# Mutating a nanobody against an almond disease resistance protein

The target is a CC-NBS-LRR class disease resistance protein from Prunus dulcis.

Target sequence: MANLAKLEFAALDLSGDNYLSWVLDAKIHLRANGLGQTIVDENDASPEENAKAMIFLRRHIHEALKSEYVVVDEPLVLWKALGERYDHQRTVTLPRARYE

Starting nanobody, numbered sequentially along the chain: QVKLEESGGGSVQAGGSLRLSCAASGHTYGNTVMGWFRQVPGKEREGVARIMTSGGSTWYADSVRDRFTISQDNAKNTVYLQMNSLKLEDTAIYYCTLFEVDLPLGDILSDVWGQGTQVTVSS

The two are predicted to dock like this:
């Protein structure tokens, strides 16, 4: 299958408000099309699989994010960068422990 | 071993309605996401709708939003897809899916697929 271009779930918005639901839906759609390993550490994904996943991920993020990460050409690298930027659940869900 | 039993497909004129059902049996170890993908032969699978069975949170593809409704009957471990105002482009094989996930990390522990149910919309 040549592309995942016609999948229609909400793109990751610039604010990241939909990050957790976006992550779930992106993982489900990648796995549904045989590409789940492309975003897992130490994977053996082929160059073709990585290219397909990159096309899919870039289509499902806000245009400003696509522009900011334009030089990223590996899905795992993009995936981790978006997590570092937006995954506030690991840091924000412990607000009492942080005390500012 | 989780199994999915699908029903409810068929043929309908454009503008009509159909309801798909998917009953899950067997044991899951994590949070469960159930829903439907659809596939036109020769094309990739397209997500349609999903529901997180523990919390009831739903999601819909933009192409079906406001026309399709996913719901669940927890007592029967069954999800339903009510498809209203059907269009020619809704013609596809609809696969019920169940994903076992580890939230909030979002890891997919397993996935199960139904055999597929044909939905045909005619003018």
């Amino acid at each position: 299958m040549a592309n995942l271009a016609k999948l229609e779930f909400a793109a990751l918005d610039l604010s990241g408000d939909n990050y957790l639901s976006w992550v779930l839906d992106a993982k489900i759609h990648l796995r549904a099309n045989g590409l789940g390993q492309t975003i897992v550490d130490e994977n053996d994904a082929s160059p073709e699989e990585n290219a397909k996943a990159m096309i899919f991920l870039r289509r499902h993020i806000h245009e400003a994010l696509k522009s900011e990460y334009v030089v990223v050409d590996e899905p795992l690298v993009l995936w981790k960068a978006l997590g570092e930027r937006y995954d506030h659940q690991r840091t924000v869900t412990l607000p009492r422990a942080r005390y500012e | 071993q989780v199994k999915l039993e699908e029903s409810g497909g068929g043929s309908v004129q454009a503008g009509g309605s159909l309801r798909l059902s998917c009953a899950a049996s067997g044991h899951t170890y994590g949070n469960t996401v159930m829903g439907w993908f659809r596939q036109v032969p020769g094309k990739e699978r397209e997500g349609v709708a999903r529901i997180m069975t523990s919390g009831g949170s739903t999601w819909y593809a933009d192409s079906v939003r406001d026309r399709f409704t996913i719901s669940q009957d927890n007592a029967k471990n069954t999800v339903y897809l009510q498809m209203n105002s059907l269009k020619l482009e809704d013609t596809a094989i609809y696969y019920c899916t169940l994903f076992e996930v580890d939230l909030p990390l979002g890891d997919i522990l397993s996935d199960v697929w139904g055999q597929g149910t044909q939905v045909t919309v005619s003018s």

All structures and mutation effects are inferred from computed predictions rather than measured.

## Mutant 1

The mutation is G to D at position 55, a CDR2 site with no steady target contact. Predicted affinity is sharply up, and this becomes the working design. D55 also makes no steady contact, but binder E46 and G47 now meet target E8, and binder W59 trades target H29 for A10. The benefit may be indirect.

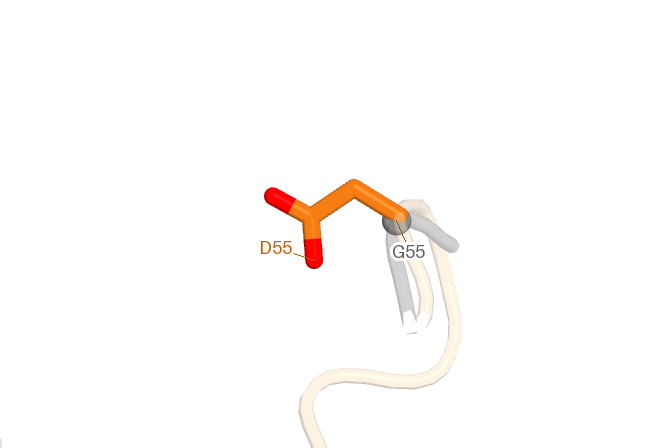
G to D at position 55, with the old residue (gray) overlaid on the new (orange) and no target residue (blue elsewhere) near enough to draw. The close-ups each come from a single predicted structure, whose polar contacts are dashed; some don't hold up in repeat predictions, and the text doesn't count them.

## Mutant 2

CDR3 changes V to R at position 101, L to V at 105 and I to L at 108. V101 rests on target L24, the L105 backbone hydrogen-bonds to target K27, and I108 contacts target K27 and R31. When these mutations enter the binder, predicted affinity falls steeply. No reliable pose emerges; placing a charge beside hydrophobic target L24 may contribute.

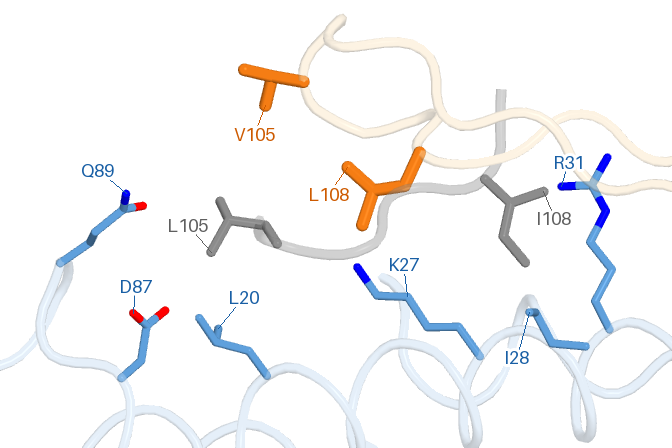
I to L at 108 and L to V at 105, overlaid on the earlier pose near target K27, I28 and R31.

## Mutant 3

This mutant combines F to W at position 99, V to I at 101 and L to G at 105, which contact target I28, L24 and K27, respectively. Computed binding is tighter, and all three are carried forward. W99 reaches target R31 and A32 as well as I28, I101 stays on target L24, and G105 only grazes target K27. The larger ring plausibly covers more of the helix, although this mutant alone cannot assign credit.

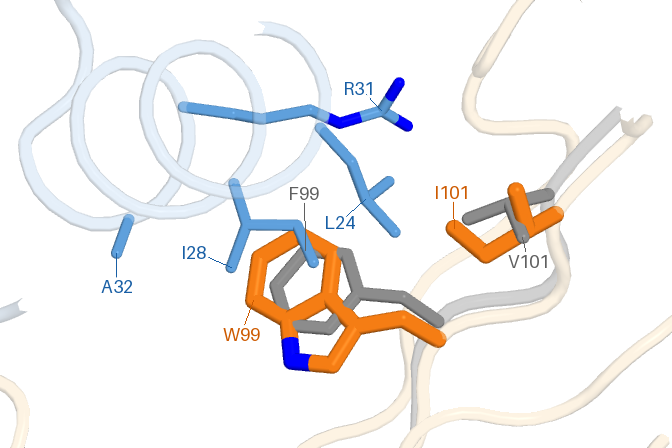
F to W at 99 and V to I at 101, with target L24, I28, R31 and A32.

## Mutant 4

The mutations are W to Y at position 99, I to Q at 108 and D to W at 111. W99 and I108 share target I28 and R31, while D111 forms a salt bridge with that arginine. With these in place, predicted binding is far weaker than for the working design. The pose is uncertain; both hydrophobic packing and charge pairing may suffer.

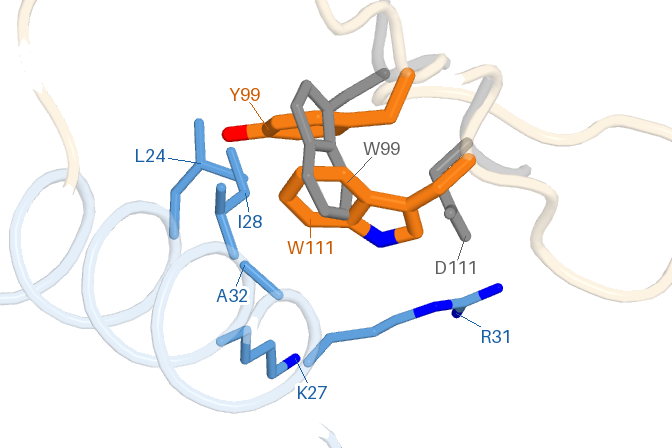
W to Y at 99 and D to W at 111, overlaid on the earlier pose near target I28, R31 and A32.

## Mutant 5

L to K at position 109 alters a CDR3 residue without steady target contact. Afterward, the binder is expected to hold far more loosely than the working design. K109 gains no steady partner, and binder D62 loses target K6 and L7. Local contacts do not explain this; the leucine may support the loop's shape.

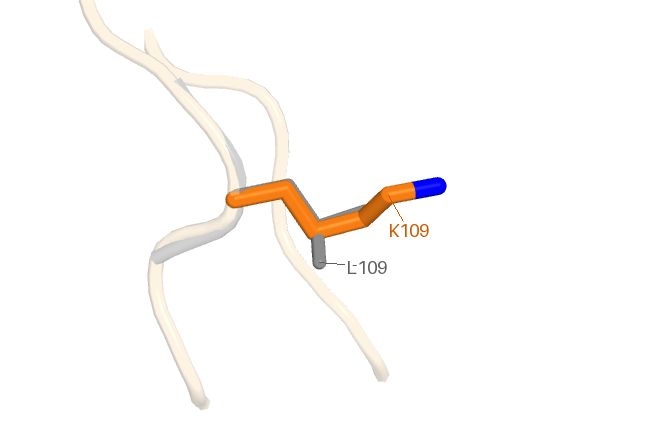
L to K at 109, with the old binder overlaid on the new pose and no target residue nearby.

## Mutant 6

Consider R to Y at position 50, G to A at 105 and D to P at 107. R50 and D107 form salt bridges with target D25 and K27, respectively, and G105 grazes that lysine. Relative to the working design, predicted affinity is greatly lowered. No dependable pose results, perhaps because neither tyrosine nor proline can preserve the charge pairs.

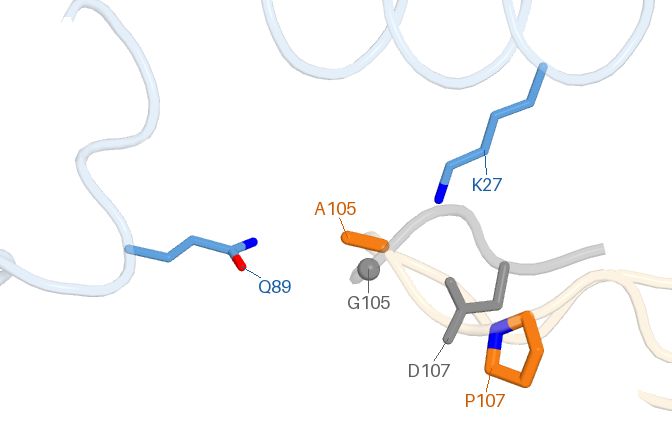
G to A at 105 and D to P at 107, overlaid on the earlier pose with target K27 and Q89.

## Mutant 7

D to Y at position 111 replaces the salt-bridge partner of target R31. Predicted affinity is down. Y111 lies against the same arginine, but aromatic packing apparently fails to compensate for the lost negative charge.

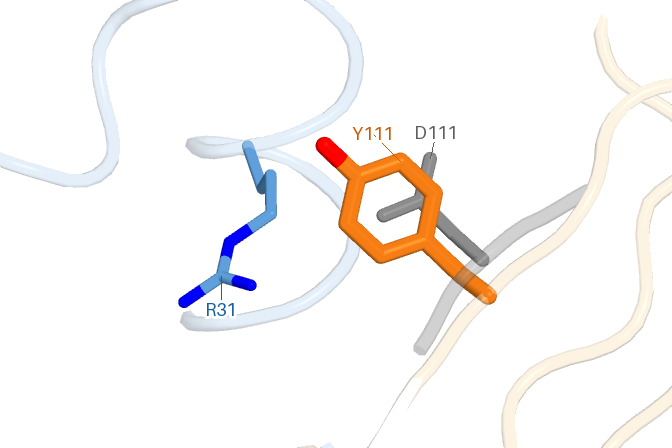
D to Y at 111, beside target R31.

## Mutant 8

The mutations are R to K at position 50, I to L at 108 and D to S at 111. R50 pairs with target D25, I108 contacts target K27, I28 and R31, and D111 pairs with target R31. When all three are introduced, modelled affinity drops sharply. K50 keeps its bridge and adds target I28 and H29, L108 retains its partners, and S111 disengages. The missing bridge is a plausible cause, though altered side-chain shapes may also matter.

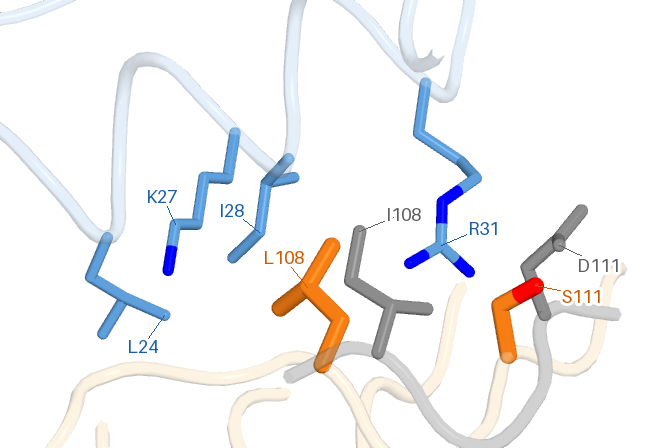
I to L at 108 and D to S at 111, with target K27, I28 and R31.

## Mutant 9

W to F at position 99 restores the starting residue where tryptophan spans target I28, R31 and A32. Computed binding is much weaker. F99 retains only target I28, and binder D62 loses its hydrogen bond to the target L7 backbone. This single mutation isolates a preference for tryptophan, probably reflecting its broader surface.

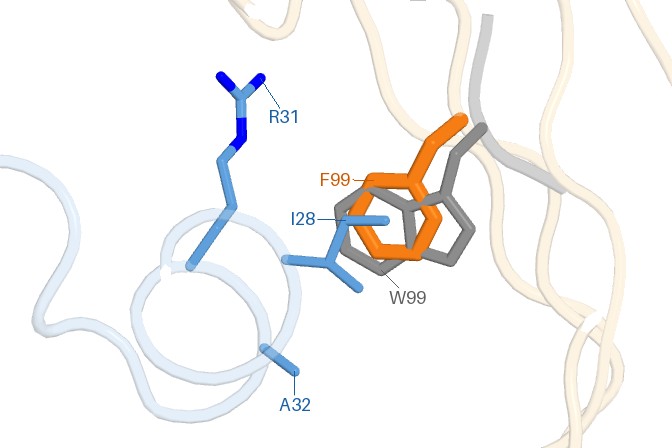
W to F at 99, with target I28, R31 and A32.

## Mutant 10

This mutant carries W to K at position 59, W to L at 99 and G to D at 105. W59 currently lacks steady contact, W99 covers target I28, R31 and A32, and G105 brushes target K27. With these replacements, predicted binding is far weaker than for the working design. The binder cannot be placed confidently; losing the large ring at 99 may contribute.

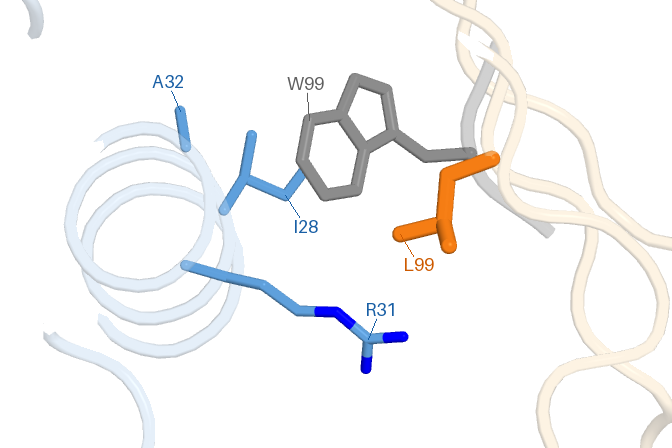
W to L at 99, overlaid on the earlier pose with target I28, R31 and A32.

## Mutant 11

The mutations are V to R at position 33, M to I at 52 and G to P at 105. V33 in CDR1 rests on target I28, while M52 in CDR2 and G105 graze target L24 and K27, respectively. After these changes, the modelled hold is much looser than the working design's. The pose is unresolved; arginine may suit the hydrophobic patch poorly, or proline may distort CDR3.

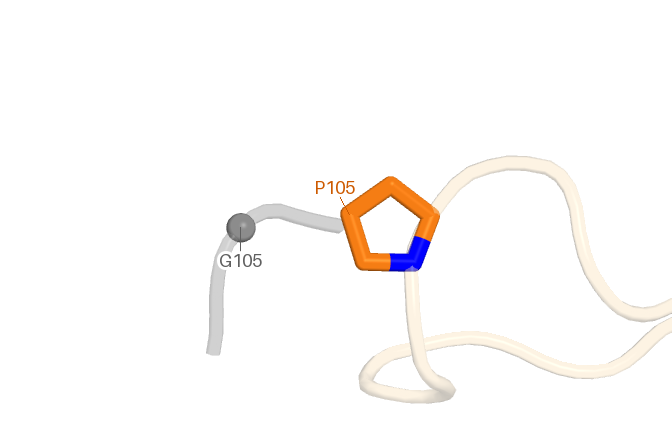
G to P at 105, overlaid on the earlier pose with no target residue close enough to draw.

## Mutant 12

Here the changes are M to F at position 52, G to E at 56 and G to A at 106. M52 brushes target L24, G56 has no steady partner, and G106 skims target L24 and K27. Relative to the working design, predicted affinity is raised, and all three are kept.

F52 settles on target L24, while A106 packs against target V23 and L24 and hydrogen-bonds through its backbone to target K27. E56 makes no steady contact. Binder D62 loses target K6, and binder W99 loses target A32. Fuller hydrophobic coverage may explain the gain, but no mutation is isolated.

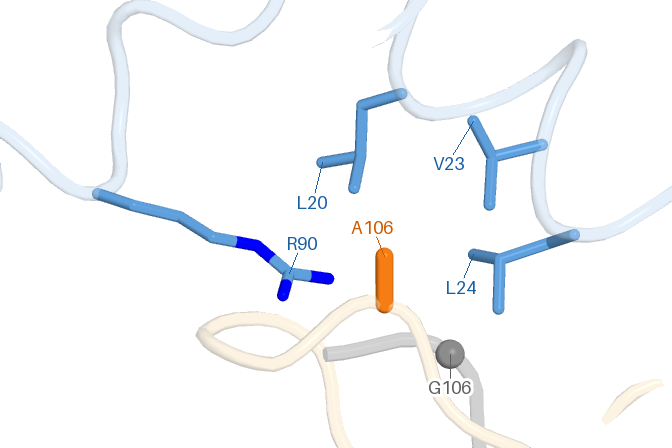
G to A at 106, with target L20, V23, L24 and R90.

## Mutant 13

CDR3 changes L to D at position 103, G to K at 105 and I to W at 108. L103 grazes target L20 and L24, G105 grazes target K27, and I108 sits against target K27, I28 and R31. Predicted affinity is far down. No convincing pose appears, possibly because tryptophan crowds the helix or aspartate disfavors the nearby leucines.

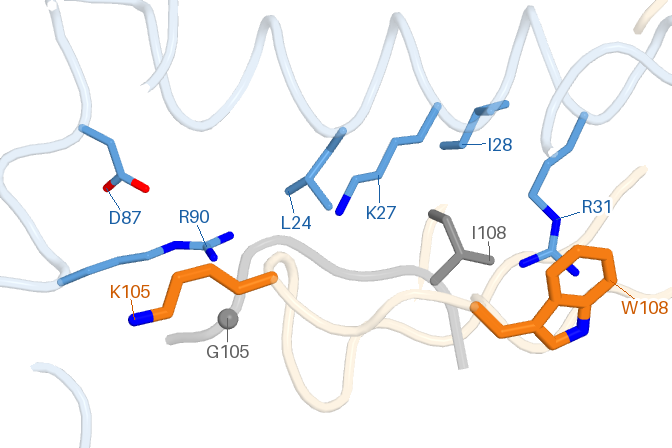
I to W at 108 and G to K at 105, overlaid on the earlier pose near target K27, I28 and R31.

## Mutant 14

L to F at position 103 enlarges a residue lightly touching target L20 and L24. When it is introduced, expected affinity falls greatly. F103 packs against target L20, L24, L94 and Y99, but the pose shifts: binder V33, E46 and W59 lose target I28, E8 and A10, respectively. Local gains seem to cost packing elsewhere.

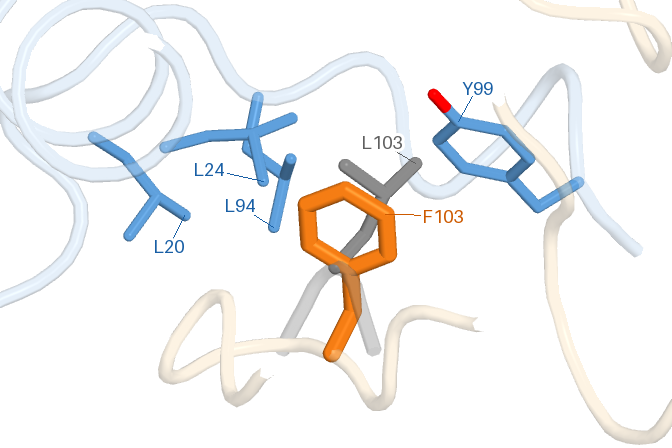
L to F at 103, with target L20, L24, L94 and Y99.

## Mutant 15

The mutations are W to R at position 59, L to V at 103 and P to R at 104. W59 lies along target L7 through A10, L103 skims target L20 and L24, and P104 skims target Q89 and L94. Computed binding is essentially unaltered, so the working design stays.

In a shifted pose, R59 grazes target S21 and D25, V103 disengages and R104 brushes target L94. Binder D62 regains target K6, binder V33 loses target I28, and binder E46 nears like-charged target E8. These effects may offset each other.

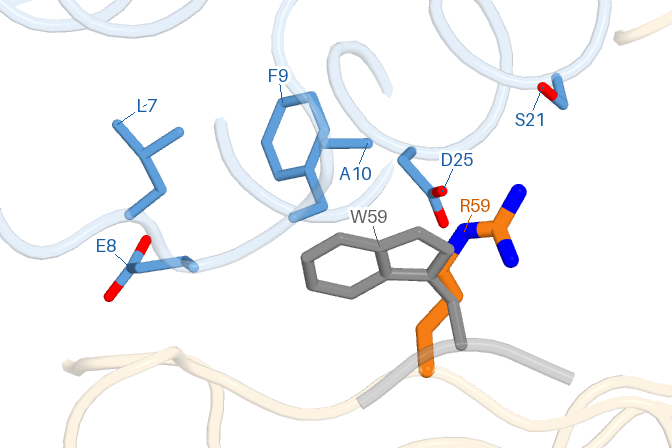
W to R at 59, with target L7 through A10, S21 and D25.

## Mutant 16

This mutant combines L to F at position 103, P to V at 104 and I to F at 108. L103 lightly touches target L20 and L24, P104 grazes target Q89 and L94, and I108 contacts target K27, I28 and R31. With these in place, predicted binding is far weaker than for the working design.

F103 has no steady partner, V104 meets target V92, and F108 lies on target L24 and I28. Target R31 switches its salt bridge from binder D111 to D107, suggesting that added bulk rearranges the loop.

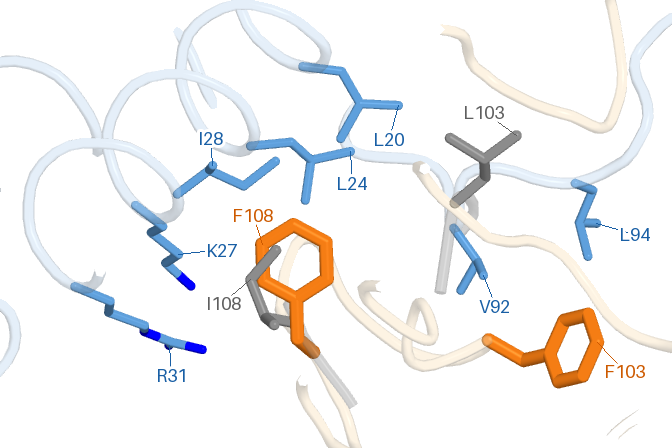
I to F at 108 and L to F at 103, with target L24, I28, R31 and V92.

## What the predictions favor

Mutant 12 is the best design overall and includes the mutations of mutants 1 and 3. It is predicted to bind far better than the start, with a confidently modelled interface.

Final sequence: QVKLEESGGGSVQAGGSLRLSCAASGHTYGNTVMGWFRQVPGKEREGVARIFTSDESTWYADSVRDRFTISQDNAKNTVYLQMNSLKLEDTAIYYCTLWEIDLPGADILSDVWGQGTQVTVSS

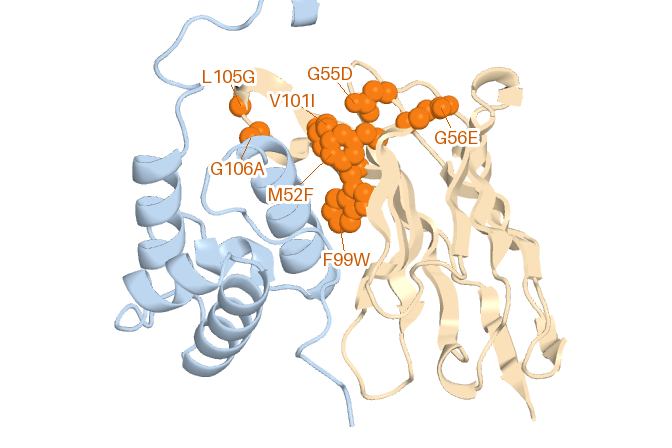
The final complex, with the target pale blue, the binder pale orange and mutated side chains as orange spheres.

The predictions favor hydrophobic coverage of target V23, L24, I28 and A32, supplied by binder V33, F37, F52, W99, I101, A106, I108 and W113. Tryptophan at 99 has the clearest individual support. Around this patch, they favor complementary charges: binder R50, D107 and D111 opposite target D25, K27 and R31, respectively. Framework residues extend the interface to target L7, E8, N33 and K52.

Binder D55 and L109 are preferred despite lacking steady contacts, whereas W59 appears replaceable in at least one combination. The predictions argue against shrinking binder W99, neutralizing D111 or placing phenylalanine at 103. Every replacement of binder I108 also fares poorly, though always alongside other mutations.